Engineer: The target is a TfoX N-terminal domain-containing protein from Bacteriovoracales: MSELYEFVKKRTANFSDTSYRKLYGLNSIYLGNLPFIVISSNEQIVVKVDDFETRKVILKVPHVIEWVLDDKLMENWLLLPDTFNKKKNKLSPVLEMAYKSFLHPKKEKKVKKKKSKTRGKTIKQEVVVSDEKSPSILRRFITFVSR

The starting design is a 74-residue minibinder: QQESSSSSTAEKRIKKQLKLLAELKGNFLANAANGNDDDDEEDTEADFAEMQREFAAIYESIMRDIEEEEKKQQ

Predicted starting complex, target first:
């Protein structure tokens, strides 16, 4: 039995509809029928963050990266550094934010309307963020790899 | 994806990120105020100070993104 798993169970005990099962052969925590947390084989906490903006903020936390399992990037799963292990004050805020994202997954649209947005002619911000910014480096990498 | 209006999807997303950061920081402060009374916790004052610096750095990163967006809206 993983002591880290028990610690994380404590940090999520007040979340609604938790259950404990294996995912990919790893100890995990589910919310209802959906996986929420996995303990990696390297004893690191992996949390699913479905809301894009929430995930972007959590990825700005140092050393948080996207999870890779068997050389495959696991979208929406974030691997937390082991400095979060047994550190309630670092871990719980992130889990609470991910949990809220999980409860209210207001995806603006998973439906990709990549074609013409309704108005089409507006907005292309040349916001340098879109070119210099790295928050989507991993996204760009994923798209590049997946072809 | 994003809308296409000039009050811009990217600007709304950055402002949402600031709200989320404030929420993350609020969660952190609330948890830290309860202390580390559990025997299996290893939180330290150094960890607290480090997290506070990290929140400030994240805030600055988001603010820079907003500033860049606003310049482009000019």
């Amino acid at each position: 039995m993983s002591e880290l798993y028990e610690f994380v169970k404590k940090r999520t005990a007040n979340f609604s509809d938790t259950s404990y099962r294996k995912l990919y052969g790893l100890n995990s925590i589910y919310l209802g029928n959906l996986p929420f947390i996995v303990i990696s084989s390297n004893e690191q906490i992996v949390v699913k963050v479905d809301d894009f903006e929430t995930r972007k903020v959590i990825l700005k936390v140092p050393h948080v990266i996207e999870w890779v399992l068997d050389d495959k990037l696991m979208e929406n799963w974030l691997l937390l550094p082991d400095t979060f292990n047994k550190k309630k004050n670092k871990l719980s805020p992130v889990l609470e934010m991910a949990y809220k994202s999980f409860l209210h997954p207001k995806k603006e649209k998973k439906v990709k309307k990549k074609k013409s947005k309704t108005r089409g002619k507006t907005i292309k911000q040349e916001v340098v963020v879109s070119d210099e910014k790295s928050p989507s480096i991993l996204r760009r990498f994923i798209t590049f790899v997946s072809r | 994806q994003q809308e296409s209006s000039s009050s811009s999807t990217a600007e709304k997303r950055i402002k949402k990120q600031l709200k989320l950061l404030a929420e993350l920081k609020g969660n952190f402060l609330a948890n830290a105020a309860n202390g580390n009374d559990d025997d299996d916790e290893e939180d330290t004052e150094a960890d607290f100070a480090e997290m506070q610096r990290e929140f400030a750095a994240i805030y600055e990163s988001i603010m820079r993104d907003i500033e860049e967006e606003e310049k482009k809206q000019q």

How does it sit?

Analyst: Every structure and binding verdict here is computed, not measured. The binder's first helix lays Leu20 and Leu24 on a patch formed by target Val57, Pro93, Val94 and Met97, flanked by salt bridges. An acidic loop follows the target's Lys86 to Asn89, and the second helix reaches target Lys90 and Lys60 to Pro62.

Engineer: Is p.Leu20Ile likely to make the binder stickier?

Analyst: Yes, likely stickier. Isoleucine touches the same target residues as leucine: Glu53, Thr54, Val57 and Met97. The pose shifts, and binder Asn27 meets target Glu96. Branching nearer the backbone may fit this patch better, though the contacts alone don't show why. This becomes the baseline.

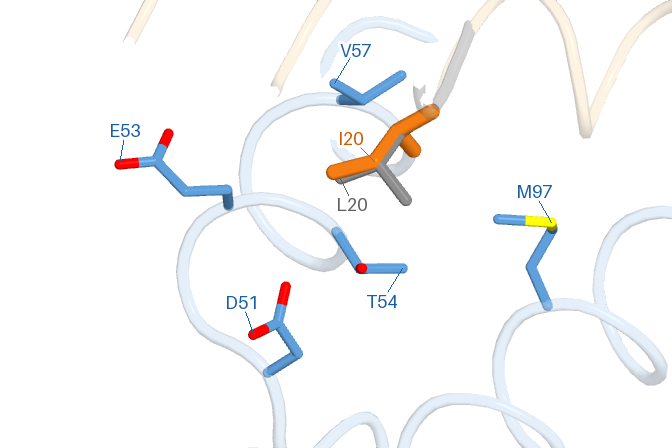
The p.Leu20Ile edit, old side chain gray and new orange, with target Glu53, Thr54, Val57 and Met97 in blue. Each close-up shows one of several predicted models, with close polar atoms joined by dashes; only those that persist from model to model count as bonds in the text.

Engineer: Are p.Ser6Glu, p.Lys16Arg and p.Ala32Val together expected to increase affinity?

Analyst: Yes, an increase is expected. In the first helix, Arg16 keeps the salt bridge to target Asp51, despite nearing target Lys106, and Val32 rests against target Asn89, which alanine only grazes. Position 6 makes no lasting contact either way. Fuller packing may help, but no edit can be credited alone. All three carry forward.

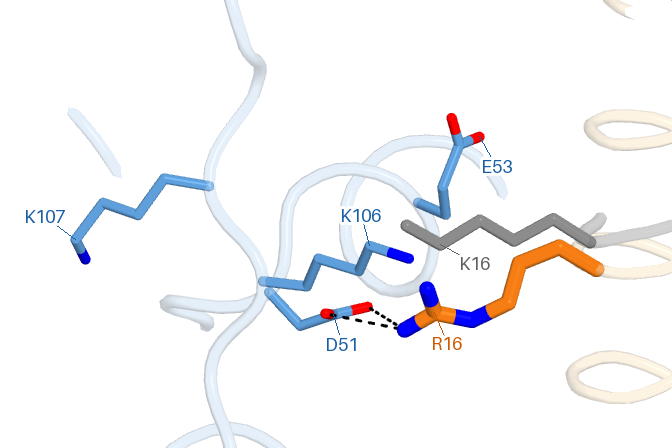
The p.Lys16Arg edit with target Asp51, Glu53, Lys106 and Lys107.

Engineer: Claim: the candidate with p.Glu3Ser, p.Glu54Asn and p.Ile62Leu beats the baseline. Agree or disagree?

Analyst: Agree, it is predicted to bind better. Position 3 stays off the interface, while second-helix positions 54 and 62 still touch target Pro62 and Lys60. The pose shifts, bringing binder Leu21 onto target Val57 and binder Asp47 into a salt bridge with target Lys90, so the benefit may be indirect. This is the new baseline.

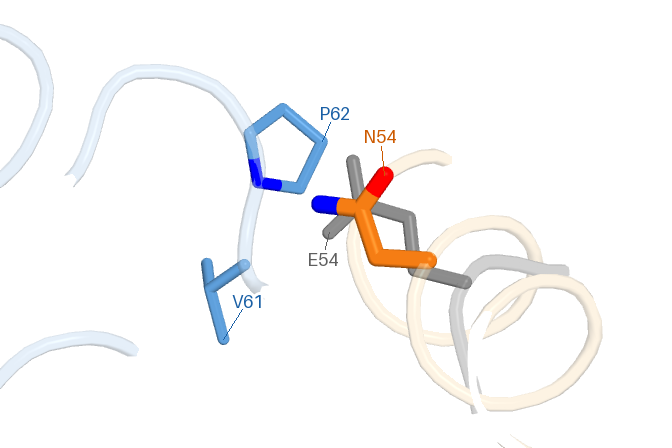
The p.Glu54Asn edit beside target Val61 and Pro62, with the old binder overlaid on the new pose.

Engineer: Would a candidate with p.Lys12Arg, p.Gly35Ser and p.Glu67Asn be preferred?

Analyst: No; it is predicted to match the baseline, which stays. In the binder's loop, Ser35 hydrogen-bonds to target Asn89, which glycine only brushes, but binder Tyr59 leaves target Phe141. Positions 12 and 67 have no steady partner before or after.

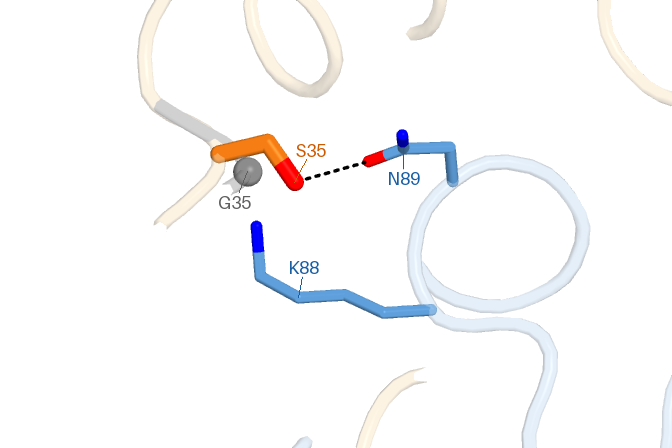
The p.Gly35Ser edit near target Lys88 and Asn89.

Engineer: True or false: combining p.Asp43Lys, p.Met51Gln and p.Gln52Trp strengthens binding.

Analyst: False; predicted binding gets far weaker, and the candidate cannot be placed reliably. In the baseline, loop residue Asp43 hydrogen-bonds to the backbone of target Lys88 and Asn89, binder Met51 leans on target Lys90, and binder Gln52 has no steady partner. Lysine at 43 would plausibly lose those bonds and repel this lysine-rich stretch, though the other edits may contribute.

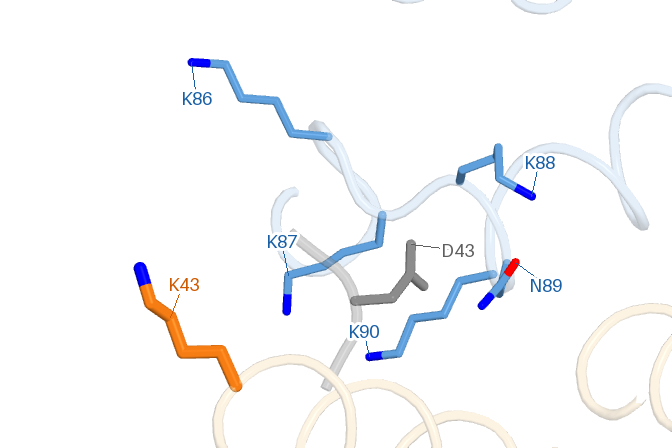
The p.Asp43Lys edit, overlaid on the earlier design's pose, beside target Lys86 to Lys90.

Engineer: Are p.Thr9Glu, p.Leu24Met and p.Asn31Ser likely to make the binder stickier?

Analyst: No, likely unchanged. Along the first helix, Met24 keeps target Pro93 and Met97 but trades Val94 for Ile58. Ser31 gives up target Pro93 and Glu96 for new hydrogen bonds to Lys88 and Asn89, and Glu9 only skims target Lys109. These look like even exchanges, and none is kept.

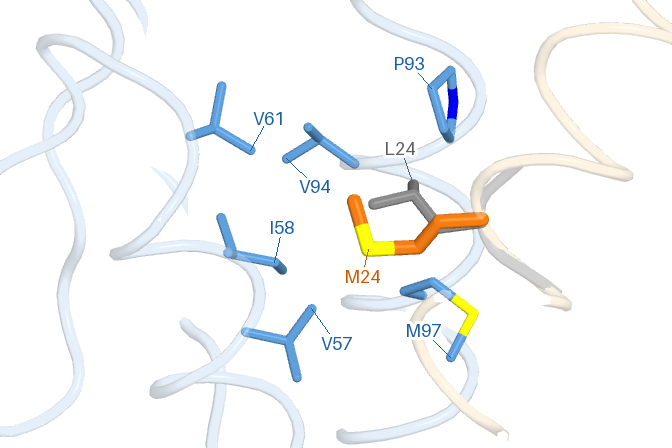
The p.Leu24Met edit among target Ile58, Pro93, Val94 and Met97, with the old binder overlaid on the new pose.

Engineer: Are p.Thr9Glu, p.Lys12Arg and p.Asn27Ile expected to increase affinity?

Analyst: No change is expected, so the baseline stands. Binder positions 9 and 12 hold no steady contact. On the first helix, Ile27 reaches beyond target Pro93 to Glu96 and Met97, but neighbouring contacts slip, including binder Asn31's hydrogen bond to target Glu96.

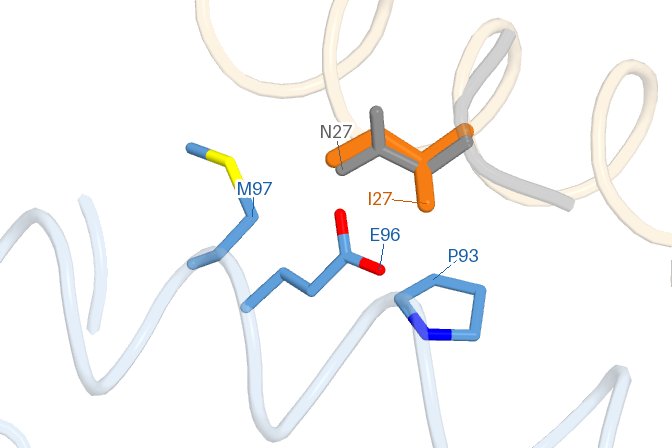
The p.Asn27Ile edit with target Pro93, Glu96 and Met97.

Engineer: Claim: p.Gly35Ser alone makes a better binder. Agree or disagree?

Analyst: Disagree; it's predicted to be about equal and is left out. Again the hydrogen bond to target Asn89 appears and binder Tyr59 loses target Phe141. A surface hydrogen bond may gain little because it replaces bonds to water.

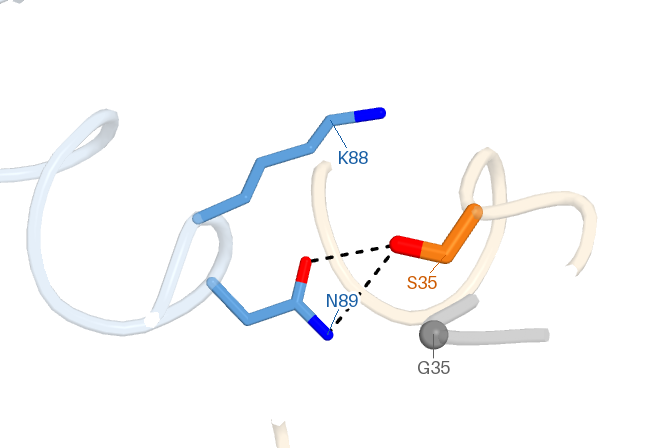
The p.Gly35Ser edit beside target Lys88 and Asn89.

Engineer: Would p.Asn27Ile alone be preferred over the baseline?

Analyst: No; neither is predicted to bind better. Isoleucine again adds target Glu96 and Met97, while binder Leu24, Asn31 and Tyr59 lose their contacts with target Val94, Glu96 and Phe141, respectively. Gains and losses seem to cancel, and asparagine stays.

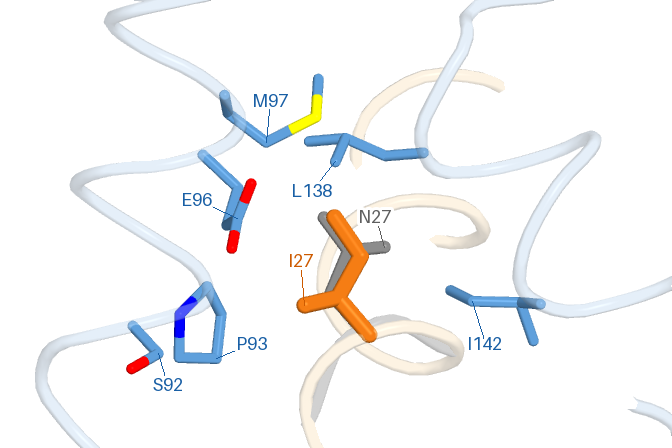
The p.Asn27Ile edit near target Pro93, Glu96 and Met97, with the old binder overlaid on the new pose.

Engineer: True or false: p.Gly35Trp, p.Glu42Gln and p.Asp43Tyr together strengthen binding.

Analyst: False; modelled binding gets much weaker. In the binder's loop, Trp35 finds no lasting partner, Gln42 loses the backbone pairing with target Lys86, and Tyr43 touches target Asn89 without aspartate's hydrogen bonds. Removing two negative charges beside the target's lysines probably loosens the loop as well.

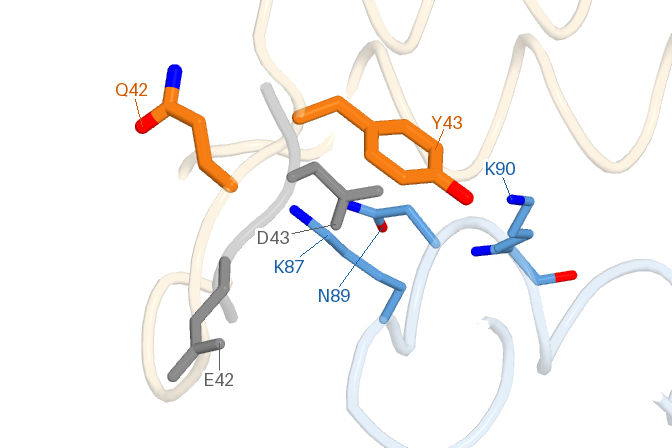
The p.Asp43Tyr and p.Glu42Gln edits near target Lys87, Asn89 and Lys90, with the old binder overlaid on the new pose.

Engineer: Are p.Ala22Val, p.Glu23Lys and p.Lys25Arg likely to make it stickier?

Analyst: No, likely far less sticky. On the first helix, Lys23 still touches target Met97 but loses glutamate's salt bridge to target Lys100. Positions 22 and 25 come away from target Phe141 and Phe144. The charge reversal is a plausible cause, but it isn't tested alone.

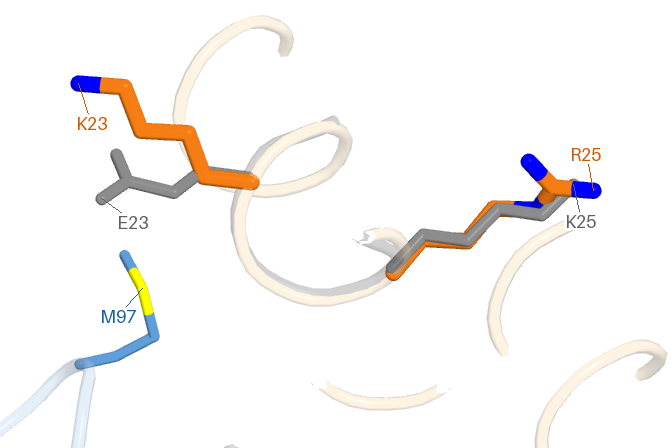
The p.Glu23Lys and p.Lys25Arg edits with target Met97, the old binder overlaid on the new pose.

Engineer: Is p.Asp43Val expected to increase affinity?

Analyst: No; a decrease is expected. Valine touches target Asn89, but its side chain cannot hydrogen-bond to the backbone there or at Lys88. Binder Glu42 also loses its pairing with target Lys86. This single edit isolates position 43 and suggests that aspartate holds the surrounding loop in place.

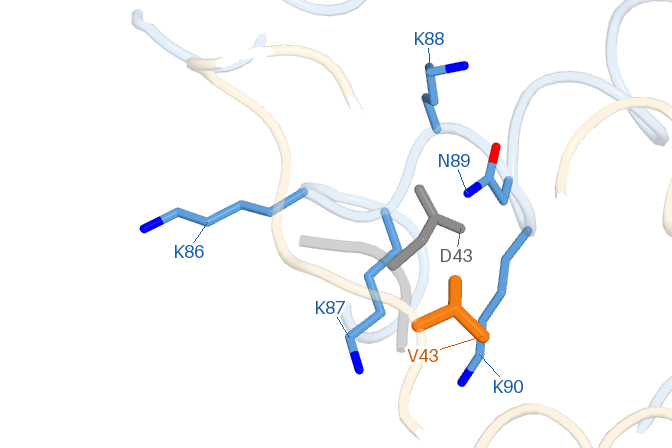
The p.Asp43Val edit beside target Lys86 to Lys90.

Engineer: Claim: p.Arg16Lys, p.Leu21Tyr and p.Asp43Thr improve on the baseline. Agree or disagree?

Analyst: Disagree; the candidate is predicted to bind worse. Binder Lys16 lacks the salt bridge to target Asp51, although lysine makes it in the starting design, and Tyr21 only grazes target Val57. Binder Thr43 hydrogen-bonds to target Asn89 but seems unable to replace aspartate's charge and grip on the backbone.

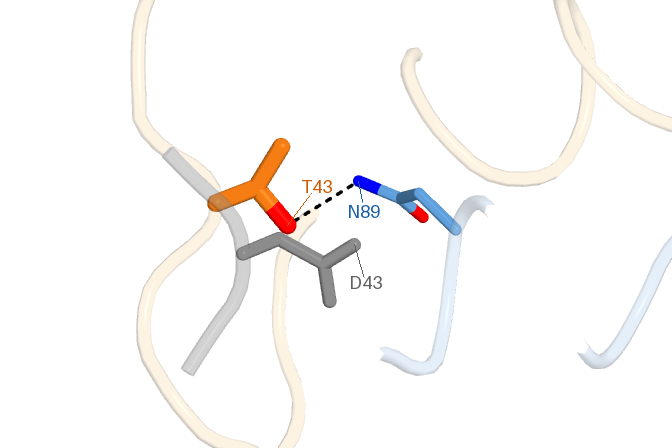
The p.Asp43Thr edit beside target Asn89, with the old binder overlaid on the new pose.

Engineer: Would p.Ser5Ala be preferred?

Analyst: No; neither version is predicted to bind better. This early first-helix position has no steady target contact with either side chain. Binder Asp38 gains a salt bridge to target Lys10 without evident benefit, and serine stays.

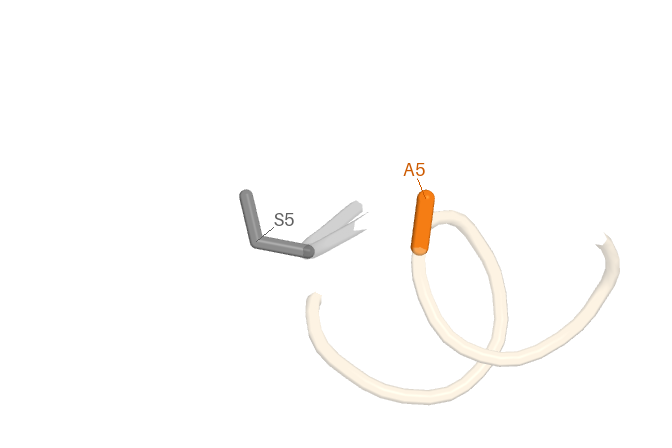
The p.Ser5Ala edit, with the old binder overlaid on the new pose and no target residue close enough to draw.

Engineer: True or false: p.Phe28His strengthens binding.

Analyst: False; predicted binding is essentially unchanged. Histidine lies against target Asn89 and Pro93 as phenylalanine does, suggesting that either flat ring serves at this first-helix position. The baseline stays.

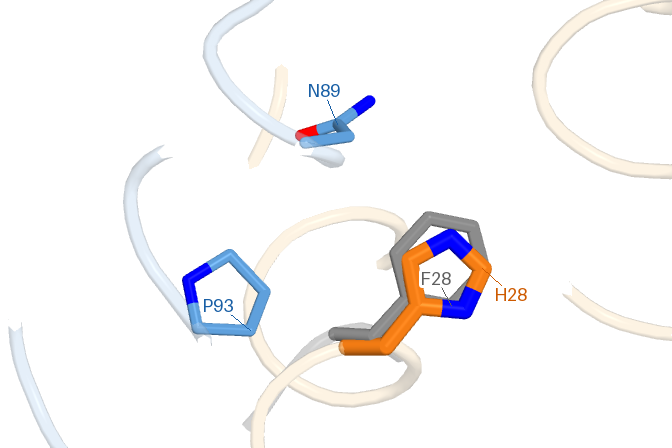
The p.Phe28His edit against target Asn89 and Pro93.

Engineer: Are p.Gln17Val, p.Ile20Thr and p.Ala22Trp likely to make it stickier?

Analyst: No, likely far less sticky, with no trustworthy pose to inspect. Judging from the baseline's first helix, Val17 would forfeit a hydrogen bond to target Glu53, Thr20 would bring a hydroxyl against target Val57 and Met97, and Trp22 might crowd target Phe141. Their effects can't be separated.

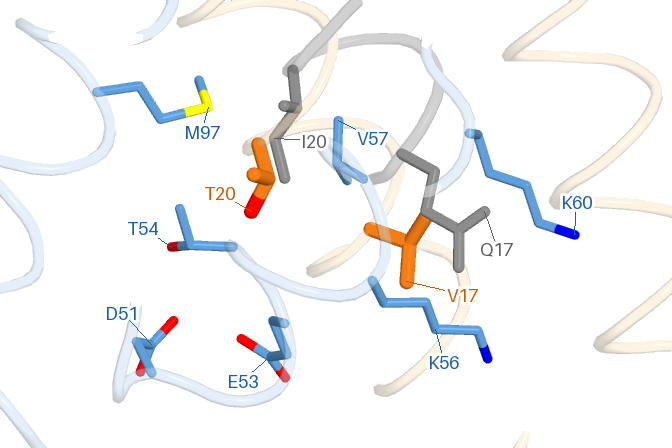
The p.Ile20Thr and p.Gln17Val edits with target Glu53, Thr54, Val57 and Met97.

Engineer: Which design comes out best overall?

Analyst: The one carrying p.Glu3Ser, p.Ser6Glu, p.Lys16Arg, p.Leu20Ile, p.Ala32Val, p.Glu54Asn and p.Ile62Leu. It has a confidently modelled interface and is predicted to bind far better than the start: QQSSSESSTAEKRIKRQLKILAELKGNFLANVANGNDDDDEEDTEADFAEMQRNFAAIYESLMRDIEEEEKKQQ

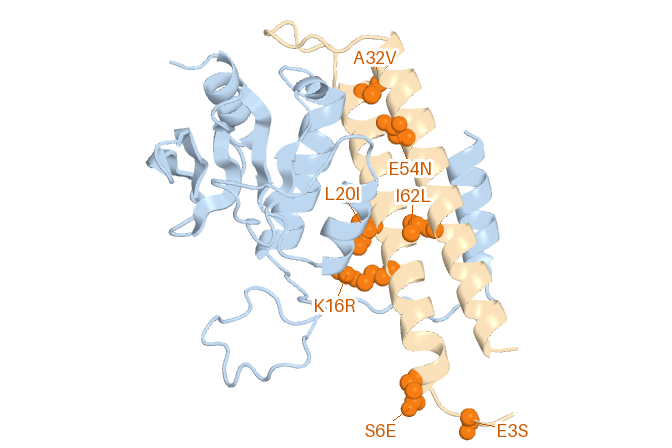
The final complex, target pale blue and binder pale orange, with side chains that differ from the start as orange spheres.

Engineer: What does this target want from a binder?

Analyst: The predictions favor hydrophobic side chains at binder positions 20 and 24, against the patch around target Met97, with isoleucine preferred over leucine at 20. Around them, the favored design matches charges: binder Arg13 and Arg16 face target Glu53 and Asp51, binder Glu23 faces target Lys100, and binder Asp47 faces target Lys87 and Lys90. In the loop, they favor Asp43 bonded to the target backbone, since every candidate replacing it fares worse.

They disfavor stripping acids from beside the target's lysines and, on evidence from combined edits only, making position 20 polar or enlarging Ala22. Extra contacts from Ile27 or Ser35 on the binder bring no predicted gain, so a new contact needs weighing against those lost elsewhere.